Client: The target is a SPOR domain-containing protein from Leptolyngbyaceae: MVSQASTMSQPDSPSVPFPVLNGKSVKNCHIILPNDPKPTSAVWYGNRFYGFVRAYADLGAAHRAAERLMARGNAVILTQVRRGLVLWVFEPDAQLARTSRR

My starting antibody Fv, numbered sequentially along each chain, is: VH: EVQLVQSGAEVKKPGESLRISCKGSGYSFTDYWISWVRQMPGKGLEWMGRIYPDDSTTNYSPSFQGHVTLSADKSISTAYLQWSSLKASDTAIYYCARELGNPRHVLDSWGQGTLVTVSS VL: DIQMTQSPSSLSASVGDRVTITCRASQSILLFLNWYQQKPGKAPKLLIYAEDDLHSGVPSRFSGRLSGTDFTLTISSLQPEDFATYYCQQSRKSPVTFGQGTKVEIK

Here is the predicted structure of the unmutated complex.
Amino acid sequence: MVSQASTMSQPDSPSVPFPVLNGKSVKNCHIILPNDPKPTSAVWYGNRFYGFVRAYADLGAAHRAAERLMARGNAVILTQVRRGLVLWVFEPDAQLARTSRR
Amino acid sequence: EVQLVQSGAEVKKPGESLRISCKGSGYSFTDYWISWVRQMPGKGLEWMGRIYPDDSTTNYSPSFQGHVTLSADKSISTAYLQWSSLKASDTAIYYCARELGNPRHVLDSWGQGTLVTVSS
Amino acid sequence: DIQMTQSPSSLSASVGDRVTITCRASQSILLFLNWYQQKPGKAPKLLIYAEDDLHSGVPSRFSGRLSGTDFTLTISSLQPEDFATYYCQQSRKSPVTFGQGTKVEIK
């Protein structure tokens, strides 16, 4: 049990590479963020919601953007798509959007 | 071509009500947010809030909550900004802008602005 | 609320100069920073969105970038038509907030 206060305050470990996943390794969904009442595209991976940031055709640009976000303490993943990579960021305050359409 | 056309300039007195309009054309009006932005004379841009015309979902800046009302009539592709009681400090140019949805929320097309002058 | 701080508040430069405007957010905004140009008496106009994407029809002399905690707008070779006020705007969180603006004057 991690009831010790010191383990709750440890920073993210930015030295580990962010995952680069195929699209079948994640579950597409929509989430609600605290200050935006309309749904955001997201993926469910590793018991976390990752919100859409941007798609990149240039693989190097995607990796550099992910590194910049990680350096600021964000958890990120990249997913493979036909024309490049998609960058997603962990959204700890996300809630799954309700399925109510049309 | 995407266009947002706003209603004409207004000269009002404190305490009067006012509704100004923003009519969108050249795109699917209900698929995008409409944001309203205030610019006081000689000052910068201030976001007032936004409305999603399809379902009238609104999001207000705390600075304007309770002071203005946003509405839309999607049957005529028109958004509205309304005051129930104008103040002299409401003198400004008011812009509407089309706002892309998640995740960008960028204001990619702007109306020409409506000058509202409120004086005794 | 996320505060956006632009610098400088004004500058003067000659045609052909490289001009850089800086915008800093008080909290992380990821890559959700947009740049607008406003000429006197006109509505603002989108230049760059999502950090570094040029809006359709914007000249390639305009570029944006995140470096460290600072977002920058660069005009690589200033033209006479670039006289304007430039605003950054974060779109990460409501309320949407703008920087205070940077007035660029052409000598």

Consultant: All structures and binding effects here come from computation, not measurement.

Client: What does heavy-chain Y52Q with light-chain F32Q/D52E do?

Consultant: Heavy-chain Y52 rests against target K38, light-chain F32 against target V53, and light-chain D52 forms a salt bridge with target R54. The variant is predicted to weaken binding. Its placement is uncertain, though losing two aromatic rings may cost packing.

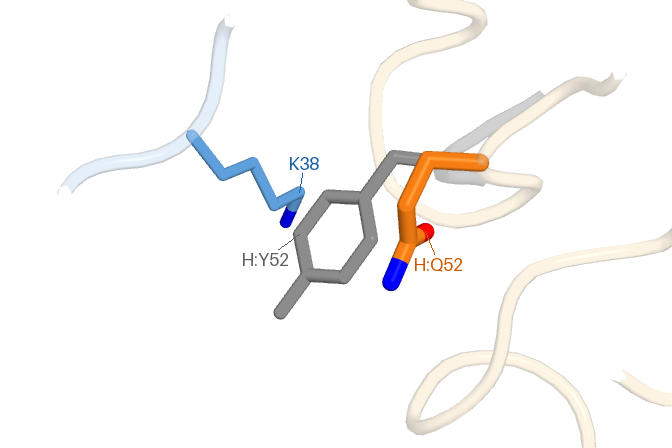
Heavy-chain Y52Q beside target K38, with the old side chain gray, the new one orange and target residues blue. The close-ups each come from a single predicted structure, whose polar contacts are dashed; some don't hold up in repeat predictions, and the text doesn't count them.

Client: What about light-chain S94L?

Consultant: The serine lies against target N35. Computed binding goes down from the starting baseline. No reliable pose emerges, but leucine may be too bulky beside this polar loop.

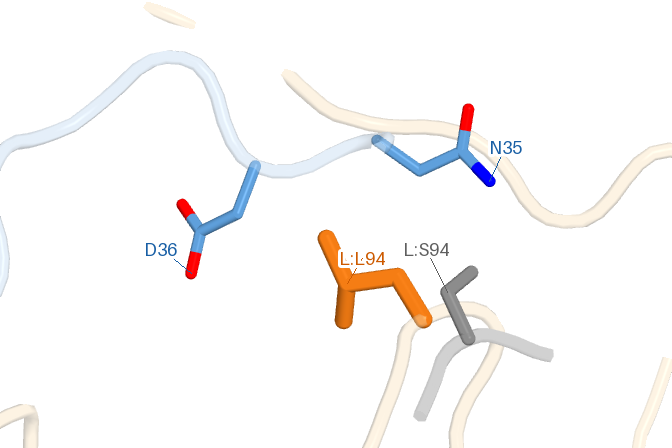
Light-chain S94L with target N35 and D36.

Client: And heavy-chain D55S with light-chain L30W/E51D?

Consultant: Heavy-chain D55 pairs with target K38, light-chain L30 touches target L69 and V89, and light-chain E51 pairs with target R68. This is a predicted loss. The new contacts are unresolved; disrupted charge pairs or crowding by tryptophan could each contribute.

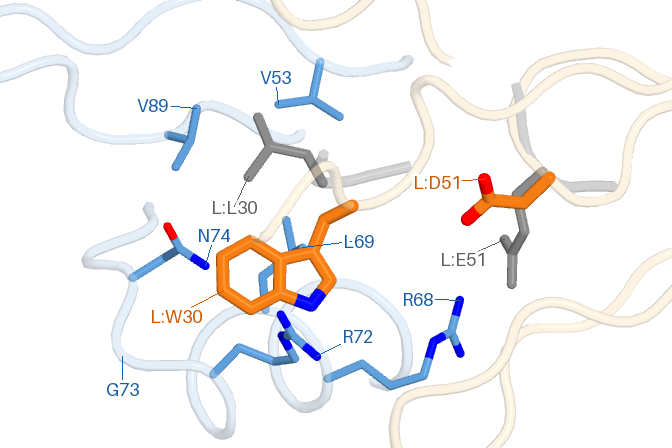
Light-chain L30W/E51D laid onto the baseline pose, near target R68, L69 and V89.

Client: How does heavy-chain D55G with light-chain E51Q/R92W fare?

Consultant: The original residues form salt bridges with target K38, R68 and E91, respectively. Predicted binding is greatly reduced. There is no dependable structure, but removing all these charges together is a plausible cause.

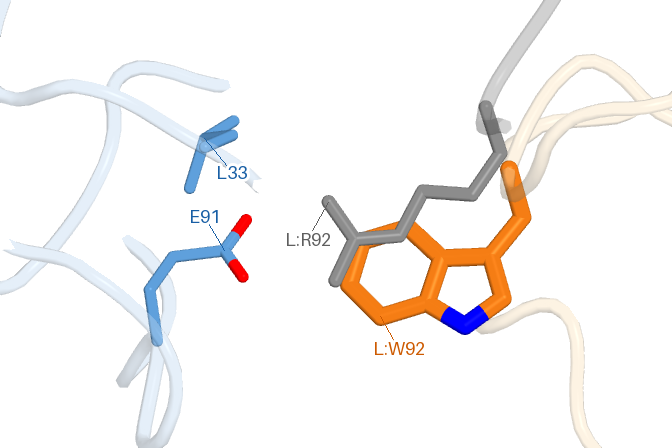
Light-chain R92W with target L33 and E91.

Client: What happens with light-chain S94R?

Consultant: This again replaces the serine beside target N35, and is predicted to weaken binding. Arginine cannot be placed reliably. Since both greasy and charged replacements lose, size may be the problem.

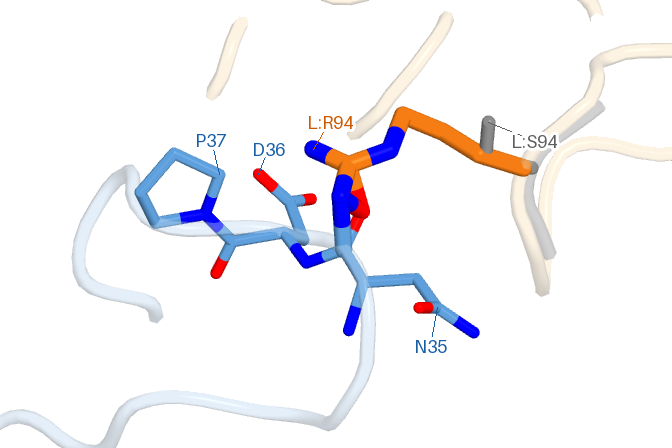
Light-chain S94R with target N35, D36 and P37.

Client: And heavy-chain N59R/H105F with light-chain S94N?

Consultant: Heavy-chain N59 grazes target N35 and P37, heavy-chain H105 hydrogen-bonds to target D36, and light-chain S94 meets target N35. Computed binding goes down. Without a trustworthy pose, contacts cannot explain why. The starting design remains the baseline.

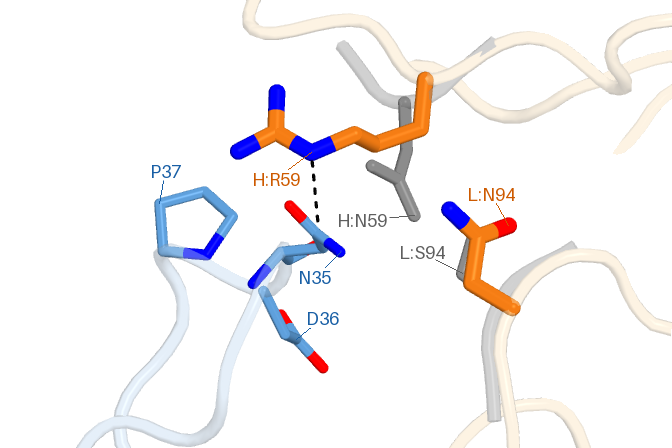
Heavy-chain N59R and light-chain S94N around target N35, D36 and P37.

Client: What about heavy-chain T57V/H105S with light-chain K93R?

Consultant: Heavy-chain T57 sits against target P37 and K38, heavy-chain H105 bonds to target D36, and light-chain K93 only brushes target N35. The result is a large predicted gain, and this becomes the baseline.

The pose shifts. Heavy-chain V57 touches target P37 and R102, heavy-chain S105 scarcely reaches target K38, and light-chain R93 forms a salt bridge with target E91. Heavy-chain R50 now pairs with target D36, though it also nears the like-charged target K38, which loses its contacts with heavy-chain Y52 and D55. The rearrangement may underlie the gain, but this variant cannot apportion credit.

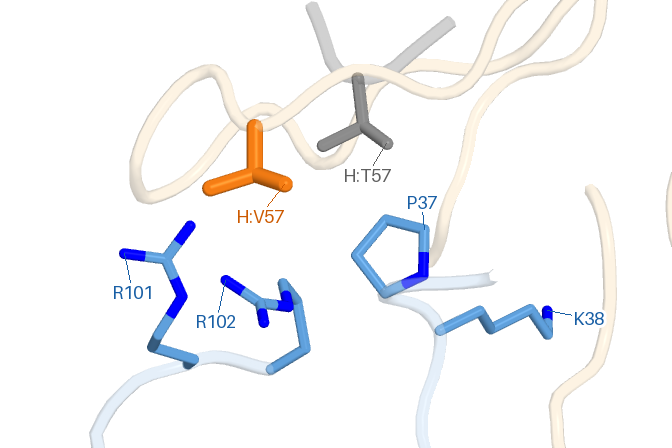
Heavy-chain T57V with target P37, K38, R101 and R102.

Client: What does the reversal, heavy-chain S105H, do alone?

Consultant: The serine makes only glancing contact with target K38. Predicted binding is sharply reduced. Histidine regains its bond to target D36, several starting contacts return as the pose shifts, and heavy-chain R50 loses its bridge to that aspartate. Serine therefore matters and stays, probably because its small size permits the other pose.

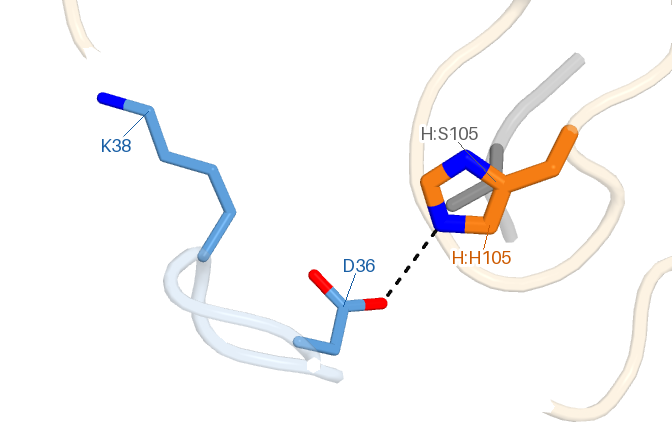
Heavy-chain S105H with target D36 and K38.

Client: How about light-chain D53Y?

Consultant: The aspartate lies against target R54 and forms a salt bridge with it. Predicted binding is essentially unchanged, so the baseline stands. Tyrosine keeps the packing without the charge, suggesting that this bridge is dispensable or that the ring compensates.

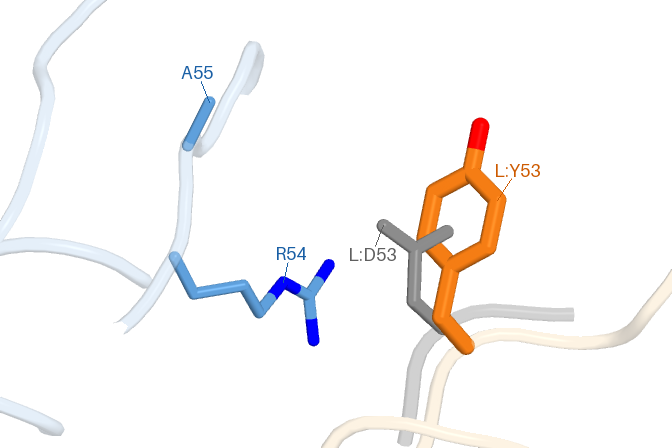
Light-chain D53Y with target R54 and A55.

Client: And light-chain F32Y?

Consultant: The phenylalanine rests on target V53. Computed binding goes down steeply. Tyrosine keeps that contact and hydrogen-bonds to the backbone of target F52. Elsewhere, light-chain L66 gains contact with target R72 but loses its backbone bond to target R68, and heavy-chain L100 loses its own to target K38. Accommodating the hydroxyl may displace the antibody, costing more than the new bond offers.

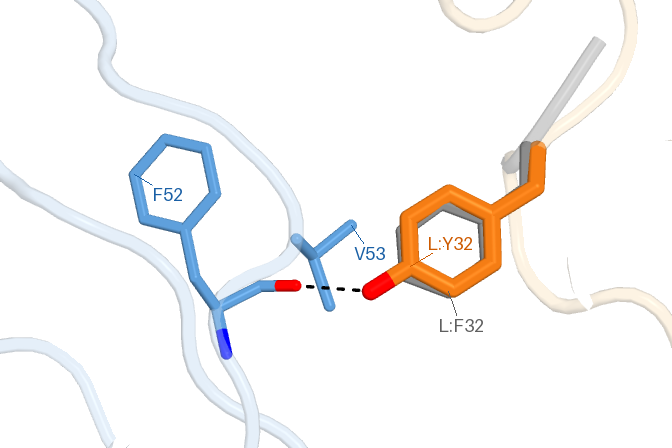
Light-chain F32Y with target F52 and V53.

Client: What comes of light-chain L31I/D53S/R92K?

Consultant: In the light chain, L31 touches target V53 and L69, D53 pairs with target R54, and R92 with target E91. The variant is a large predicted loss. Isoleucine retains only target V53, serine hydrogen-bonds to target R54, and lysine merely skims target L33. Thinner packing and lost salt bridges may add up, though no mutation is isolated.

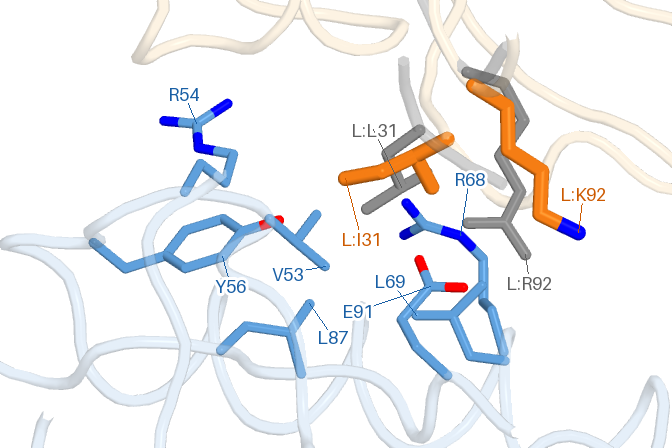
Light-chain L31I/R92K with target residues including V53, L69 and E91.

Client: What about heavy-chain N102E?

Consultant: In the baseline, the asparagine hydrogen-bonds to target S41 and leans on target F52. The mutation is predicted to strengthen binding and joins the baseline. Glutamate makes the same contacts, while heavy-chain W33, Y52 and D55 rearrange around target R101 and R102. A carboxylate may accept a stronger hydrogen bond, but the contacts do not clearly explain the gain.

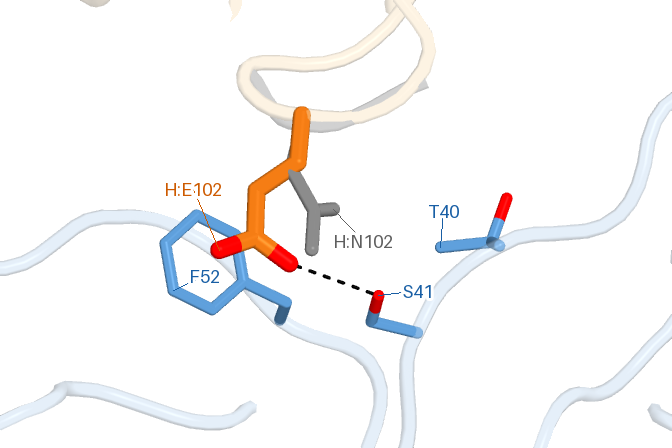
Heavy-chain N102E with target T40, S41 and F52.

Client: And heavy-chain R50S/Y52Q/N59V?

Consultant: Heavy-chain R50 pairs with target D36 and touches target K38. Heavy-chain Y52 lies against target R101 and bonds to the backbone of target R102, while heavy-chain N59 meets target P37. Predicted binding is about the same, and the baseline is kept.

Serine hydrogen-bonds to target K38, glutamine hardly reaches target R102, and valine covers target P37 and K38. Heavy-chain W33 loses packing, while heavy-chain R104 gains a bond to the backbone of target K38. These exchanges may cancel.

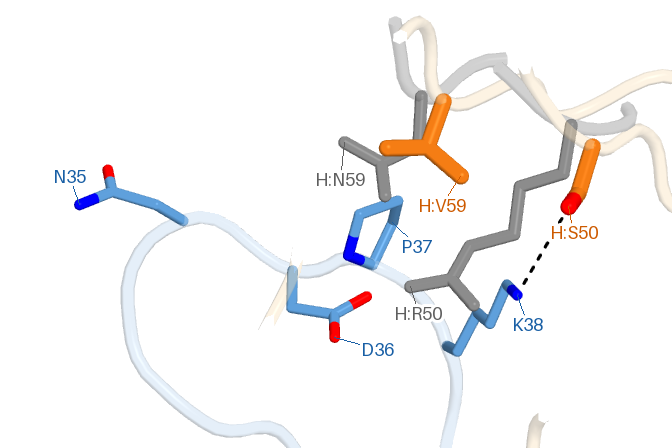
Heavy-chain R50S/N59V with target N35, D36, P37 and K38.

Client: What does heavy-chain Y52R do?

Consultant: The tyrosine contacts target R101 and the backbone of target R102. Computed binding holds roughly steady, so tyrosine stays. Arginine lies against target R101 despite their like charges, and a new salt bridge from heavy-chain D54 to that residue may offset the repulsion.

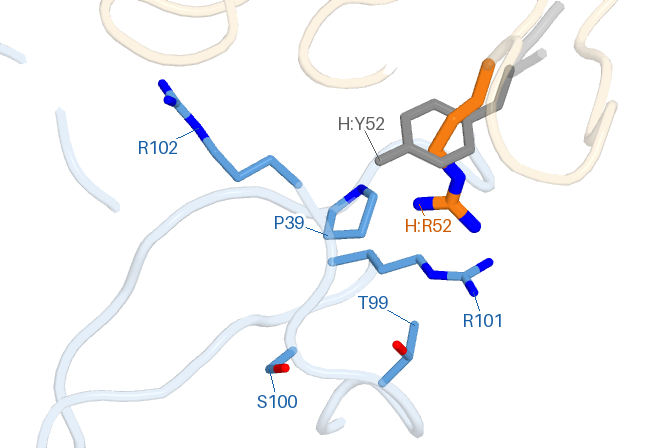
Heavy-chain Y52R near target S100, R101 and R102.

Client: How does light-chain D53I fare?

Consultant: The aspartate still packs and pairs with target R54. Predicted binding is improved, making this the baseline. Isoleucine keeps the packing, light-chain L31 also reaches target R54, and light-chain R93 meets target L33, although light-chain R92 loses its bridge to target E91. Since tyrosine is neutral here, removing the charge seems insufficient; a compact, branched side chain may better fit the hydrocarbon stem of target R54.

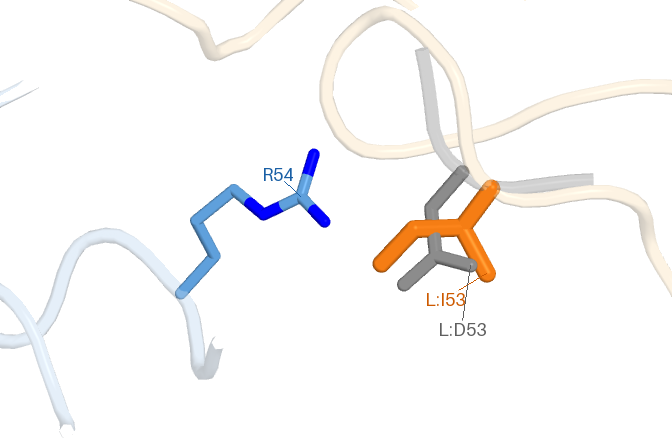
Light-chain D53I with target R54.

Client: Which design comes out best overall?

Consultant: The one carrying heavy-chain T57V/N102E/H105S and light-chain D53I/K93R. It shows a large predicted gain over the start, with a confidently modelled interface.

Its sequence is: VH: EVQLVQSGAEVKKPGESLRISCKGSGYSFTDYWISWVRQMPGKGLEWMGRIYPDDSVTNYSPSFQGHVTLSADKSISTAYLQWSSLKASDTAIYYCARELGEPRSVLDSWGQGTLVTVSS VL: DIQMTQSPSSLSASVGDRVTITCRASQSILLFLNWYQQKPGKAPKLLIYAEDILHSGVPSRFSGRLSGTDFTLTISSLQPEDFATYYCQQSRRSPVTFGQGTKVEIK

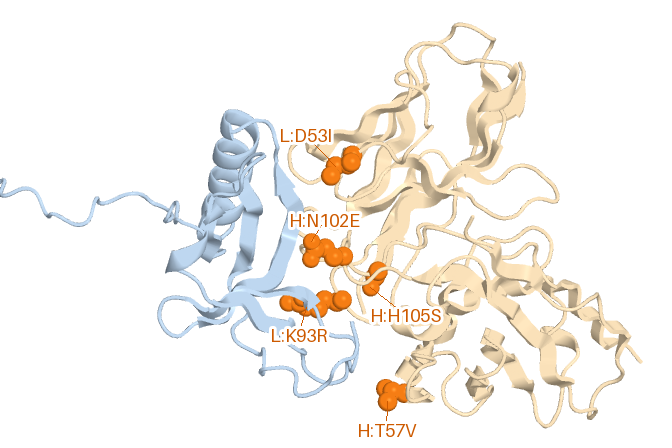
The final complex, with the target pale blue, the binder pale orange and side chains that differ from the start as orange spheres.

Client: So what does this target want from a binder?

Consultant: The predictions most clearly favor a small serine at heavy-chain 105, glutamate at heavy-chain 102 beside target S41 and F52, phenylalanine at light-chain 32 on target V53, and isoleucine at light-chain 53 against target R54.

Around these, the favored model matches charges. Light-chain E51 and D52 pair with target R54, light-chain R93 with target E91, heavy-chain E99 with target K38, and heavy-chain R104 with target D36. Heavy-chain D55 and D31 meet target R101 and R102, respectively. Hydrophobic packing comes from heavy-chain W33 and V57 on target P37, and light-chain L30 on target L69 and V89. None of these supporting residues is tested alone. Heavy-chain 52 tolerates some change, as do heavy-chain 50 and 59 in combination with it.

The predictions argue against histidine at heavy-chain 105, tyrosine at light-chain 32, bulky residues at light-chain 94, and removing several salt bridges at once. They favor side chains that suit the whole pose, even at the price of a local hydrogen bond or charge pair.